The target is a bacterial HPt domain-containing protein.

Target sequence: MDLTGNNAGGHNVSKVESNVDFDELLERVGGDAEFLQELFDIFLEDSVNLLSEIKENIASGDNEALQRTAHKLKGSISNFVPTGPVFDAAKSLEFMGRENELDAADTGYQQLTEHLTDLHSTIKQYGDNLA

Starting minibinder, the first baseline: SFEEILEFMAEVDVDDIFESAYELFGGDDEEAREILAAFKEDFRREQRELYEKNKGNKELLRAESALLHLRYFLRIAFRLSLYADEFFEFLRRR

Computed backbone of the complex, before any changes:
């Protein structure tokens, strides 16, 4: 019995993977799948760096840097996935930074890492299937 | 629509693309400035190549330039983590 995303024809077990509308994204680039893959590669690299910065912002207690870094990552995510768990996780960390309420930030970072890892896997799998 | 975006990109001044990105950062992010400078250098090289490849065919040159402008717009947005819709609207208002 599988309670995760069972009617979309995909075999992904992640909720985030069922939310990426690749057909819509491909339309935004005029059907140029090679260029869309370039944009994905930029995101894969930059989101890793932003996630690392978020960890450092939390460790240093720098709430203003946390707000700004989480805002950037939220923006990057919204270009692919404007709603859903990964977007909400980045938005939550941005809010914690803005309000200087960092008690839950370590937990928020772990959740963001999990959802971002799932998104990365979905994007990489899409690129592999185009080959 | 994609076609409407390309019509805008065919007429946009590419310096406005880079200046709009600069303004969205507030102008005091050295890493962003270096990234934009590198993109501008790459853009000018590709623009020269595009012109040489397509001189004598103004219709094709216009279409290919619009695509080049769109590609750099999106590269900038993704590399600098900008909200693409906000970036586009900011650019349109110039």
């Amino acid at each position: 019995m599988d309670l995760t995303g069972n009617n979309a024809g995909g075999h992904n077990v992640s909720k985030v993977e069922s939310n990426v509308d690749f057909d819509e994204l491909l339309e935004r680039v005029g059907g140029d799948a090679e260029f869309l893959q370039e944009l994905f590669d930029i995101f894969l690299e930059d989101s890793v760096n932003l996630l690392s910065e978020i960890k450092e912002n939390i460790a240093s207690g720098d709430n203003e840097a946390l707000q700004r870094t989480a805002h950037k990552l939220k923006g990057s995510i919204s270009n692919f996935v404007p709603t859903g768990p990964v977007f909400d996780a980045a938005k939550s960390l941005e809010f914690m930074g803005r309000e200087n309420e960092l008690d839950a930030a370590d937990t928020g970072y772990q959740q963001l890492t999990e959802h971002l890892t799932d998104l990365h896997s979905t994007i990489k799998q899409y690129g592999d299937n185009l080959a | 629509s994609f076609e409407e975006i390309l019509e805008f990109m065919a007429e946009v001044d590419v310096d406005d693309i880079f200046e709009s990105a600069y303004e969205l950062f507030g102008g005091d992010d050295e890493e962003a400035r270096e990234i934009l400078a590198a993109f501008k250098e790459d853009f000018r090289r590709e623009q020269r190549e595009l012109y040489e490849k397509n001189k004598g065919n103004k219709e094709l040159l216009r279409a290919e330039s619009a695509l080049l402008h769109l590609r750099y717009f999106l590269r900038i947005a993704f590399r600098l983590s900008l909200y693409a819709d906000e970036f586009f609207e900011f650019l349109r208002r110039r």

All structures and binding changes described here are computed, and none has been checked by experiment.

Q: What do p.Arg71Trp in binder helix 4 and p.Tyr83Leu in the following loop do?

A: The modelled interaction gets much weaker. Trp71 rests against target Phe35, as the arginine does. Tyr83 hydrogen-bonds to the backbone of target His71 and Gly75 and packs against both and Lys74, whereas Leu83 meets only target Ser78, and the pose shifts. The lost loop contacts may contribute, but neither substitution is tested alone.

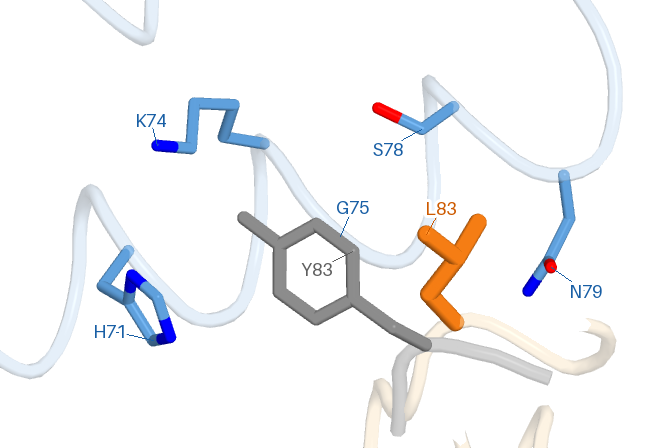
p.Tyr83Leu, old side chain gray and new orange, with target His71, Lys74, Gly75 and Ser78 in blue. Dashes in these pictures mark polar contacts in a single prediction; the text follows the consensus of the predictions, so the two can differ.

Q: How does a mutant with p.Asp29Phe in helix 3 and p.Arg79Gln in helix 4 fare?

A: It is computed to be highly unfavorable. In the baseline, binder Asp29 has no lasting target contact and Arg79 leans on target Ile42. The mutant cannot be placed reliably, leaving the cause uncertain.

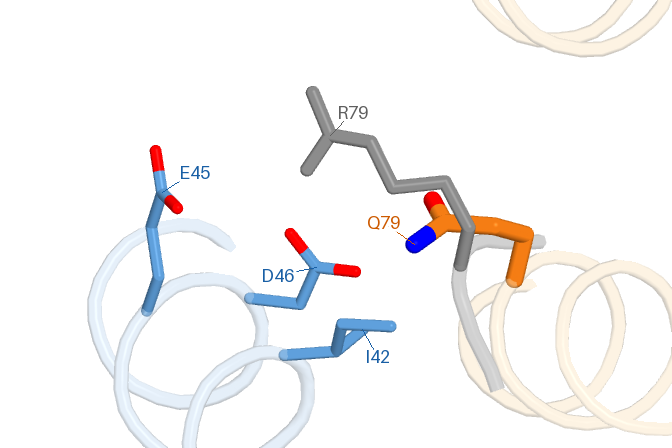
p.Arg79Gln overlaid on the baseline pose, near target Ile42, Glu45 and Asp46.

Q: What about p.Phe2Val in helix 1 with p.Arg75Trp in helix 4?

A: The pair is expected to reduce affinity. The smaller Val2 touches target Glu27 instead of Arg28 and Gly30. Trp75 still meets target Phe35, but a hydrogen bond replaces the salt bridge to target Glu38. A new salt bridge between binder Arg71 and target Asp32 apparently does not compensate.

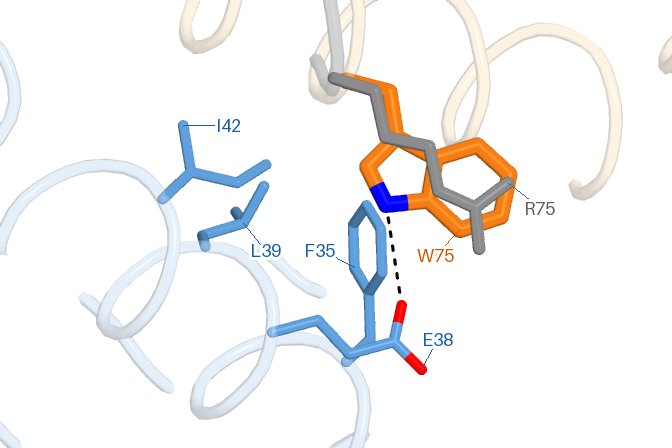
p.Arg75Trp with target Phe35, Glu38, Leu39 and Ile42.

Q: What happens with p.Arg71Met and p.Phe78Leu, both in helix 4?

A: Together they are predicted to be very harmful. Baseline Arg71 contacts target Phe35, and Phe78 sits against target Leu39, Asn79 and Phe80. No dependable pose emerges for the mutant, so its contacts cannot explain the loss.

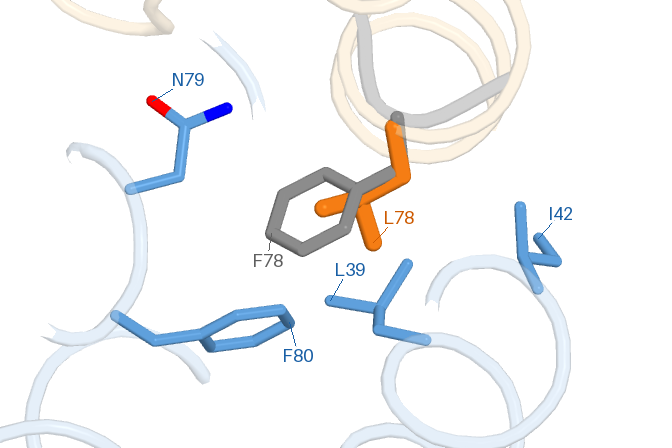
p.Phe78Leu overlaid on the baseline pose, with target Leu39, Ile42, Asn79 and Phe80.

Q: And if p.Phe78Leu comes with the loop substitution p.Tyr83Pro?

A: The modelled interaction gets stronger, and this mutant becomes the baseline. Leu78 keeps the ring's partners and adds target Ile42. Pro83 gives up the tyrosine's hydrogen bonds and touches only target Gly75. Leucine may fit the largely hydrophobic patch better, and proline may stiffen the loop, but their contributions cannot be separated.

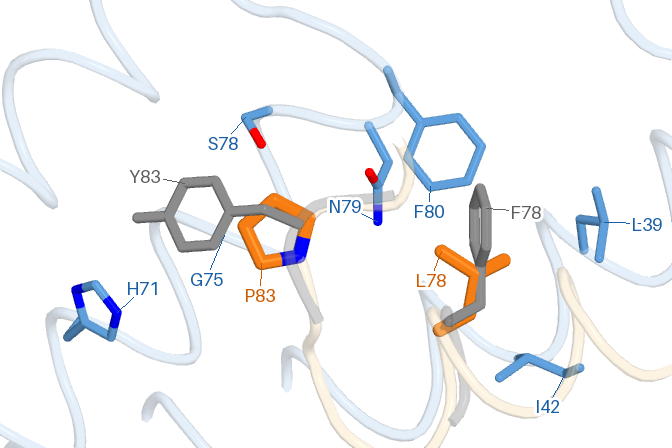
p.Phe78Leu and p.Tyr83Pro with target Leu39, Ile42, Gly75, Asn79 and Phe80.

Q: How do p.Arg71Ser and p.Leu74Lys in helix 4 compare with this baseline?

A: They are expected to reduce affinity sharply. Both original residues pack against target Phe35, and Leu74 also reaches target Leu39. The mutant has no trustworthy pose, but shortening one side chain and putting a charge on the other plausibly disrupts this nonpolar contact.

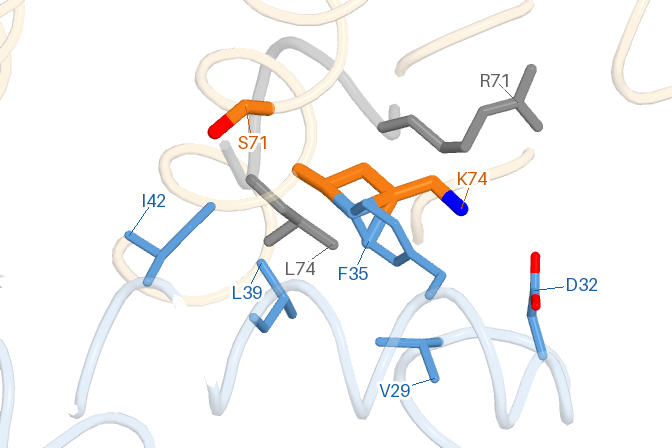
p.Leu74Lys and p.Arg71Ser with target Val29, Asp32, Phe35 and Leu39.

Q: What follows from p.Leu82Arg in the loop and p.Asp85Gln in helix 5?

A: The combination is computed to be strongly unfavorable. Binder residue 82 retains its backbone hydrogen bond to target Asn79, and residue 85 has no stable target contact in either form. The contacts do not explain this result.

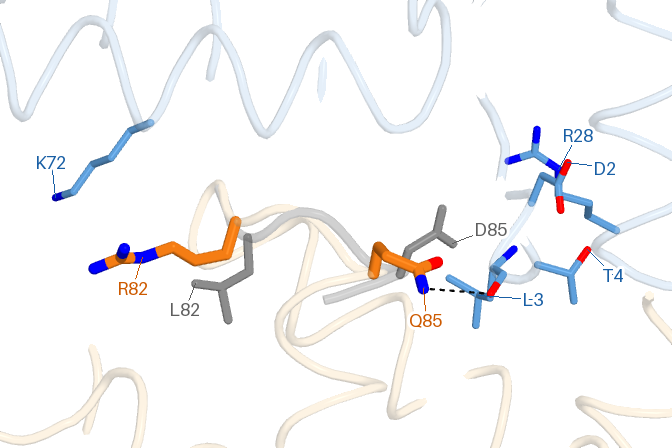
p.Leu82Arg and p.Asp85Gln with target Asp2, Leu3, Thr4, Arg28 and Lys72.

Q: What is the effect of p.Phe2Tyr in helix 1 with p.Leu74Ile in helix 4?

A: The modelled interaction gets weaker. Tyr2 keeps target Arg28, Val29 and Gly30 as partners, Ile74 keeps target Phe35 and Leu39, and binder Arg71 gains a salt bridge to target Asp32. The added hydroxyl or altered branching may fit less well, though the contacts show no clear cause.

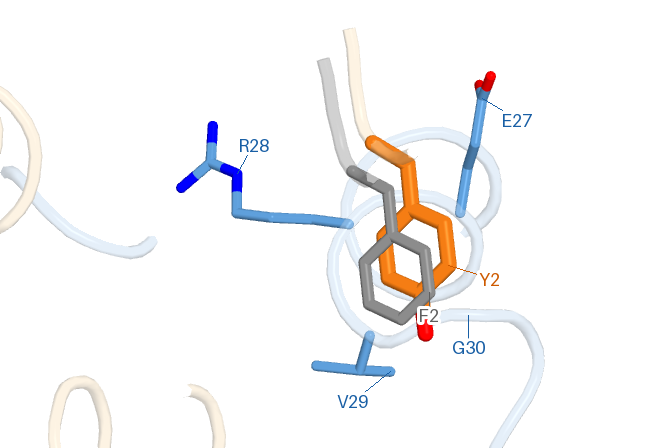
p.Phe2Tyr with target Glu27, Arg28, Val29 and Gly30.

Q: What does p.Phe25Asn, in the loop before helix 3, do alone?

A: It is predicted to be helpful and joins the baseline. Both side chains merely graze target Lys72, so no new contact accounts for the gain. A small polar residue may suit this loop better.

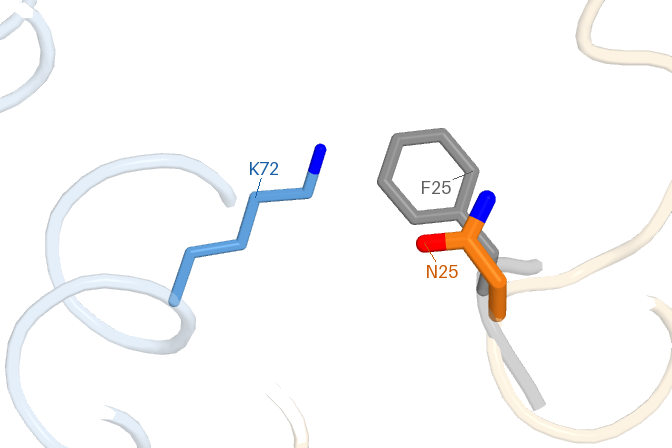
p.Phe25Asn with target Lys72.

Q: How about p.Gly26Ile in that loop with p.Arg45Lys in helix 3?

A: Predicted affinity is about the same, and neither is kept. Unlike glycine, Ile26 reaches target Arg68 and His71, while binder residue 45 remains without a steady partner. The extra packing brings no evident net benefit.

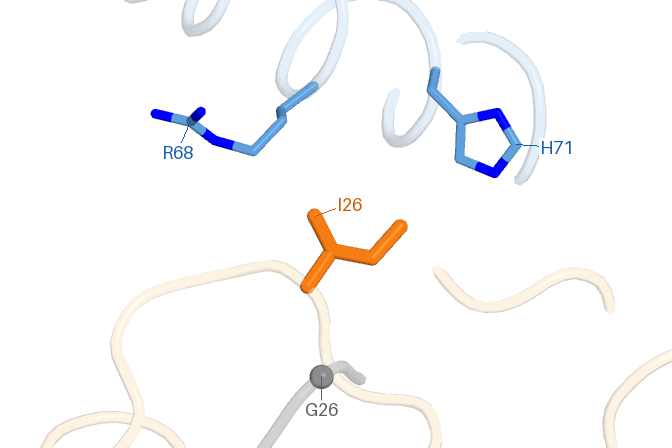
p.Gly26Ile near target Arg68 and His71, with the old binder overlaid on the new pose.

Q: What comes of p.Leu74Phe in helix 4 and p.Ser81Leu in the loop after it?

A: This mutant is predicted to be very harmful to binding. Phe74 adds target Val29 to Phe35 and Leu39, while Leu81 adds target Asp46 and Leu50 to Lys72. The larger side chains may crowd the interface despite touching more of it.

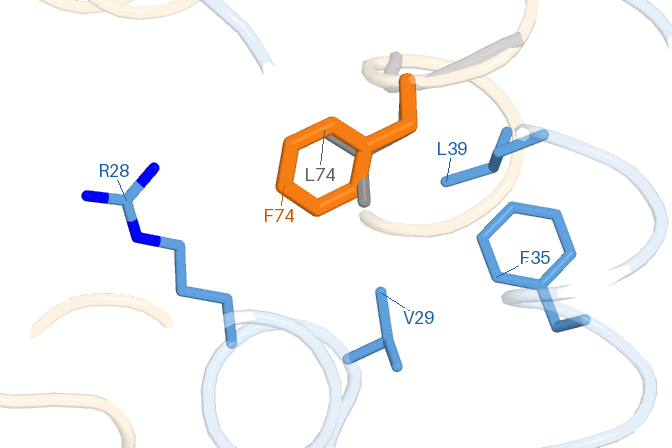
p.Leu74Phe with target Arg28, Val29, Phe35 and Leu39.

Q: What if p.Gly26Ile is paired with p.Leu70His in helix 4?

A: The pair is expected to enhance affinity, and both enter the baseline. Ile26 now lies against target His71 and Lys72. Where Leu70 only brushes target Arg28, His70 hydrogen-bonds to its backbone. The previous Ile26 mutant suggests that histidine matters, but the isoleucine also packs differently here, so credit stays with the pair.

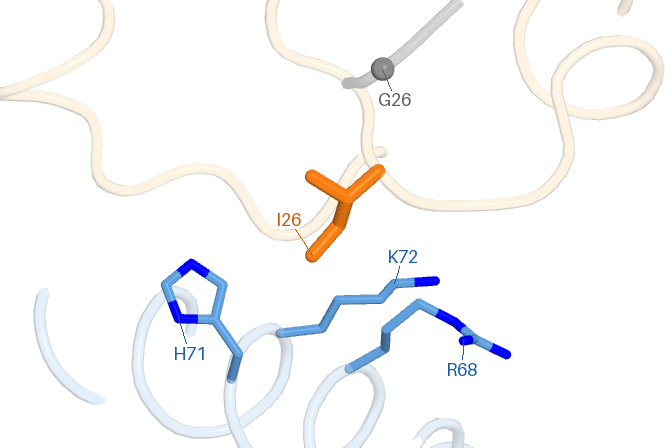
p.Gly26Ile with target Arg68, His71 and Lys72.

Q: What do p.Gln47Glu in helix 3 and p.Phe90Ala in helix 5 do?

A: They are predicted to be harmless but bring no gain, and the baseline stands. Neither position engages the target steadily before or after, which probably explains the tolerance.

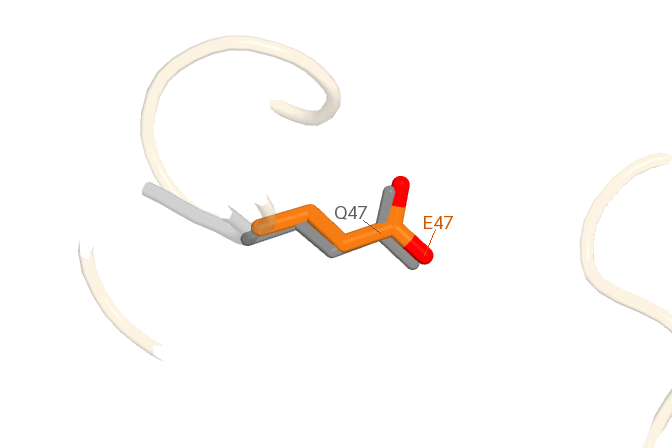
p.Gln47Glu, with no target residue near enough to draw.

Q: How do p.Lys53Glu in helix 3 and p.Arg79Lys in helix 4 fare?

A: The modelled interaction is essentially unchanged, so neither is retained. Binder Arg79 skims target Ile42 and Asp46, whereas Lys79 packs against Asp46 and forms a salt bridge with it. Binder residue 53 has no persistent target contact either way.

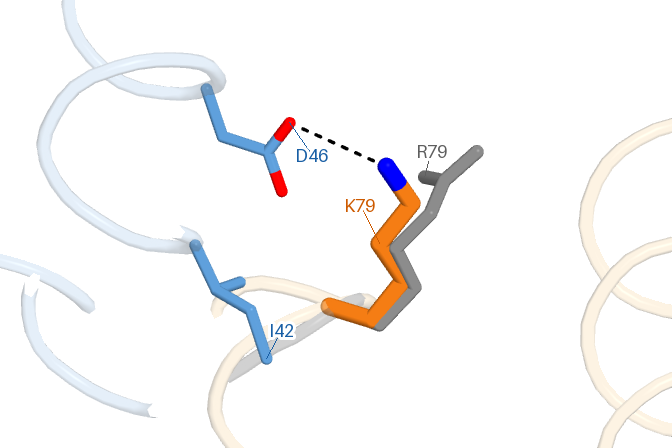
p.Arg79Lys with target Ile42 and Asp46.

Q: And p.Arg79Lys with p.Lys58Pro, also in helix 4?

A: This mutant is computed to be neutral and is set aside. The salt bridge to target Asp46 reappears, and binder residue 58 stays out of steady contact. The bridge may only just repay the cost of taking water away from its charges.

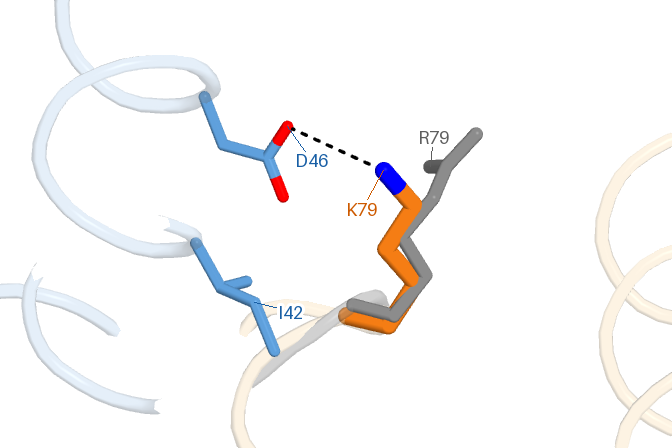
p.Arg79Lys beside target Ile42 and Asp46.

Q: What happens with p.Arg44Lys in helix 3 and p.Leu67Glu in helix 4?

A: Expected affinity stays level, and the baseline is unchanged. Neither position holds a target contact before or after. Binder His70 loses its hydrogen bond to target Arg28, suggesting that this bond is not essential.

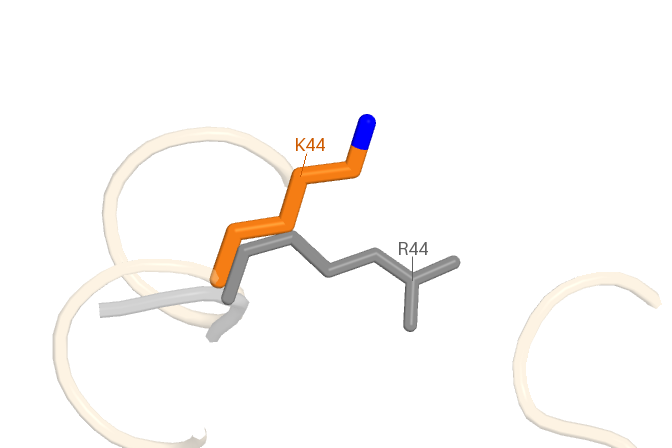
p.Arg44Lys, with no target residue within drawing range.

The best design carries p.Phe25Asn, p.Gly26Ile, p.Leu70His, p.Phe78Leu and p.Tyr83Pro. Its interface is confidently modelled, and its predicted binding is much stronger than at the start.

Final sequence: SFEEILEFMAEVDVDDIFESAYELNIGDDEEAREILAAFKEDFRREQRELYEKNKGNKELLRAESALLHHRYFLRIALRLSLPADEFFEFLRRR

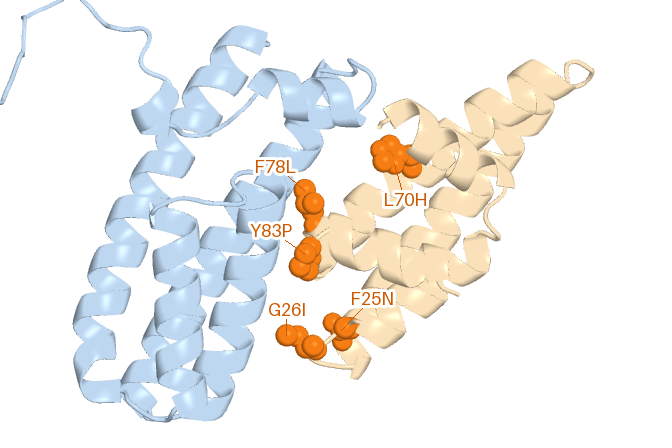
The final complex, target pale blue and binder pale orange, with substituted side chains as orange spheres.

The predictions favor a binder whose helix 4 covers target Phe35, Leu39, Ile42 and Phe80, using leucines at 74 and 78 and long arginines at 71 and 75, the latter paired with target Glu38. At the edge, binder Phe2 lies across target Arg28 to Gly30, and His70 offers a polar contact nearby. In the binder loops, they favor polar Asn25, nonpolar Ile26 against target His71 and Lys72, small Ser81 and compact Pro83, with the backbone of binder Leu82 and Ala84 hydrogen-bonding to target Asn79.

With the caution that these substitutions come in pairs, the predictions disfavor charge, extra bulk or altered branching at binder position 74, bulk at 81, arginine at 82, and replacing Phe2, Arg71 or Arg75. An added contact or salt bridge does not by itself ensure stronger predicted binding.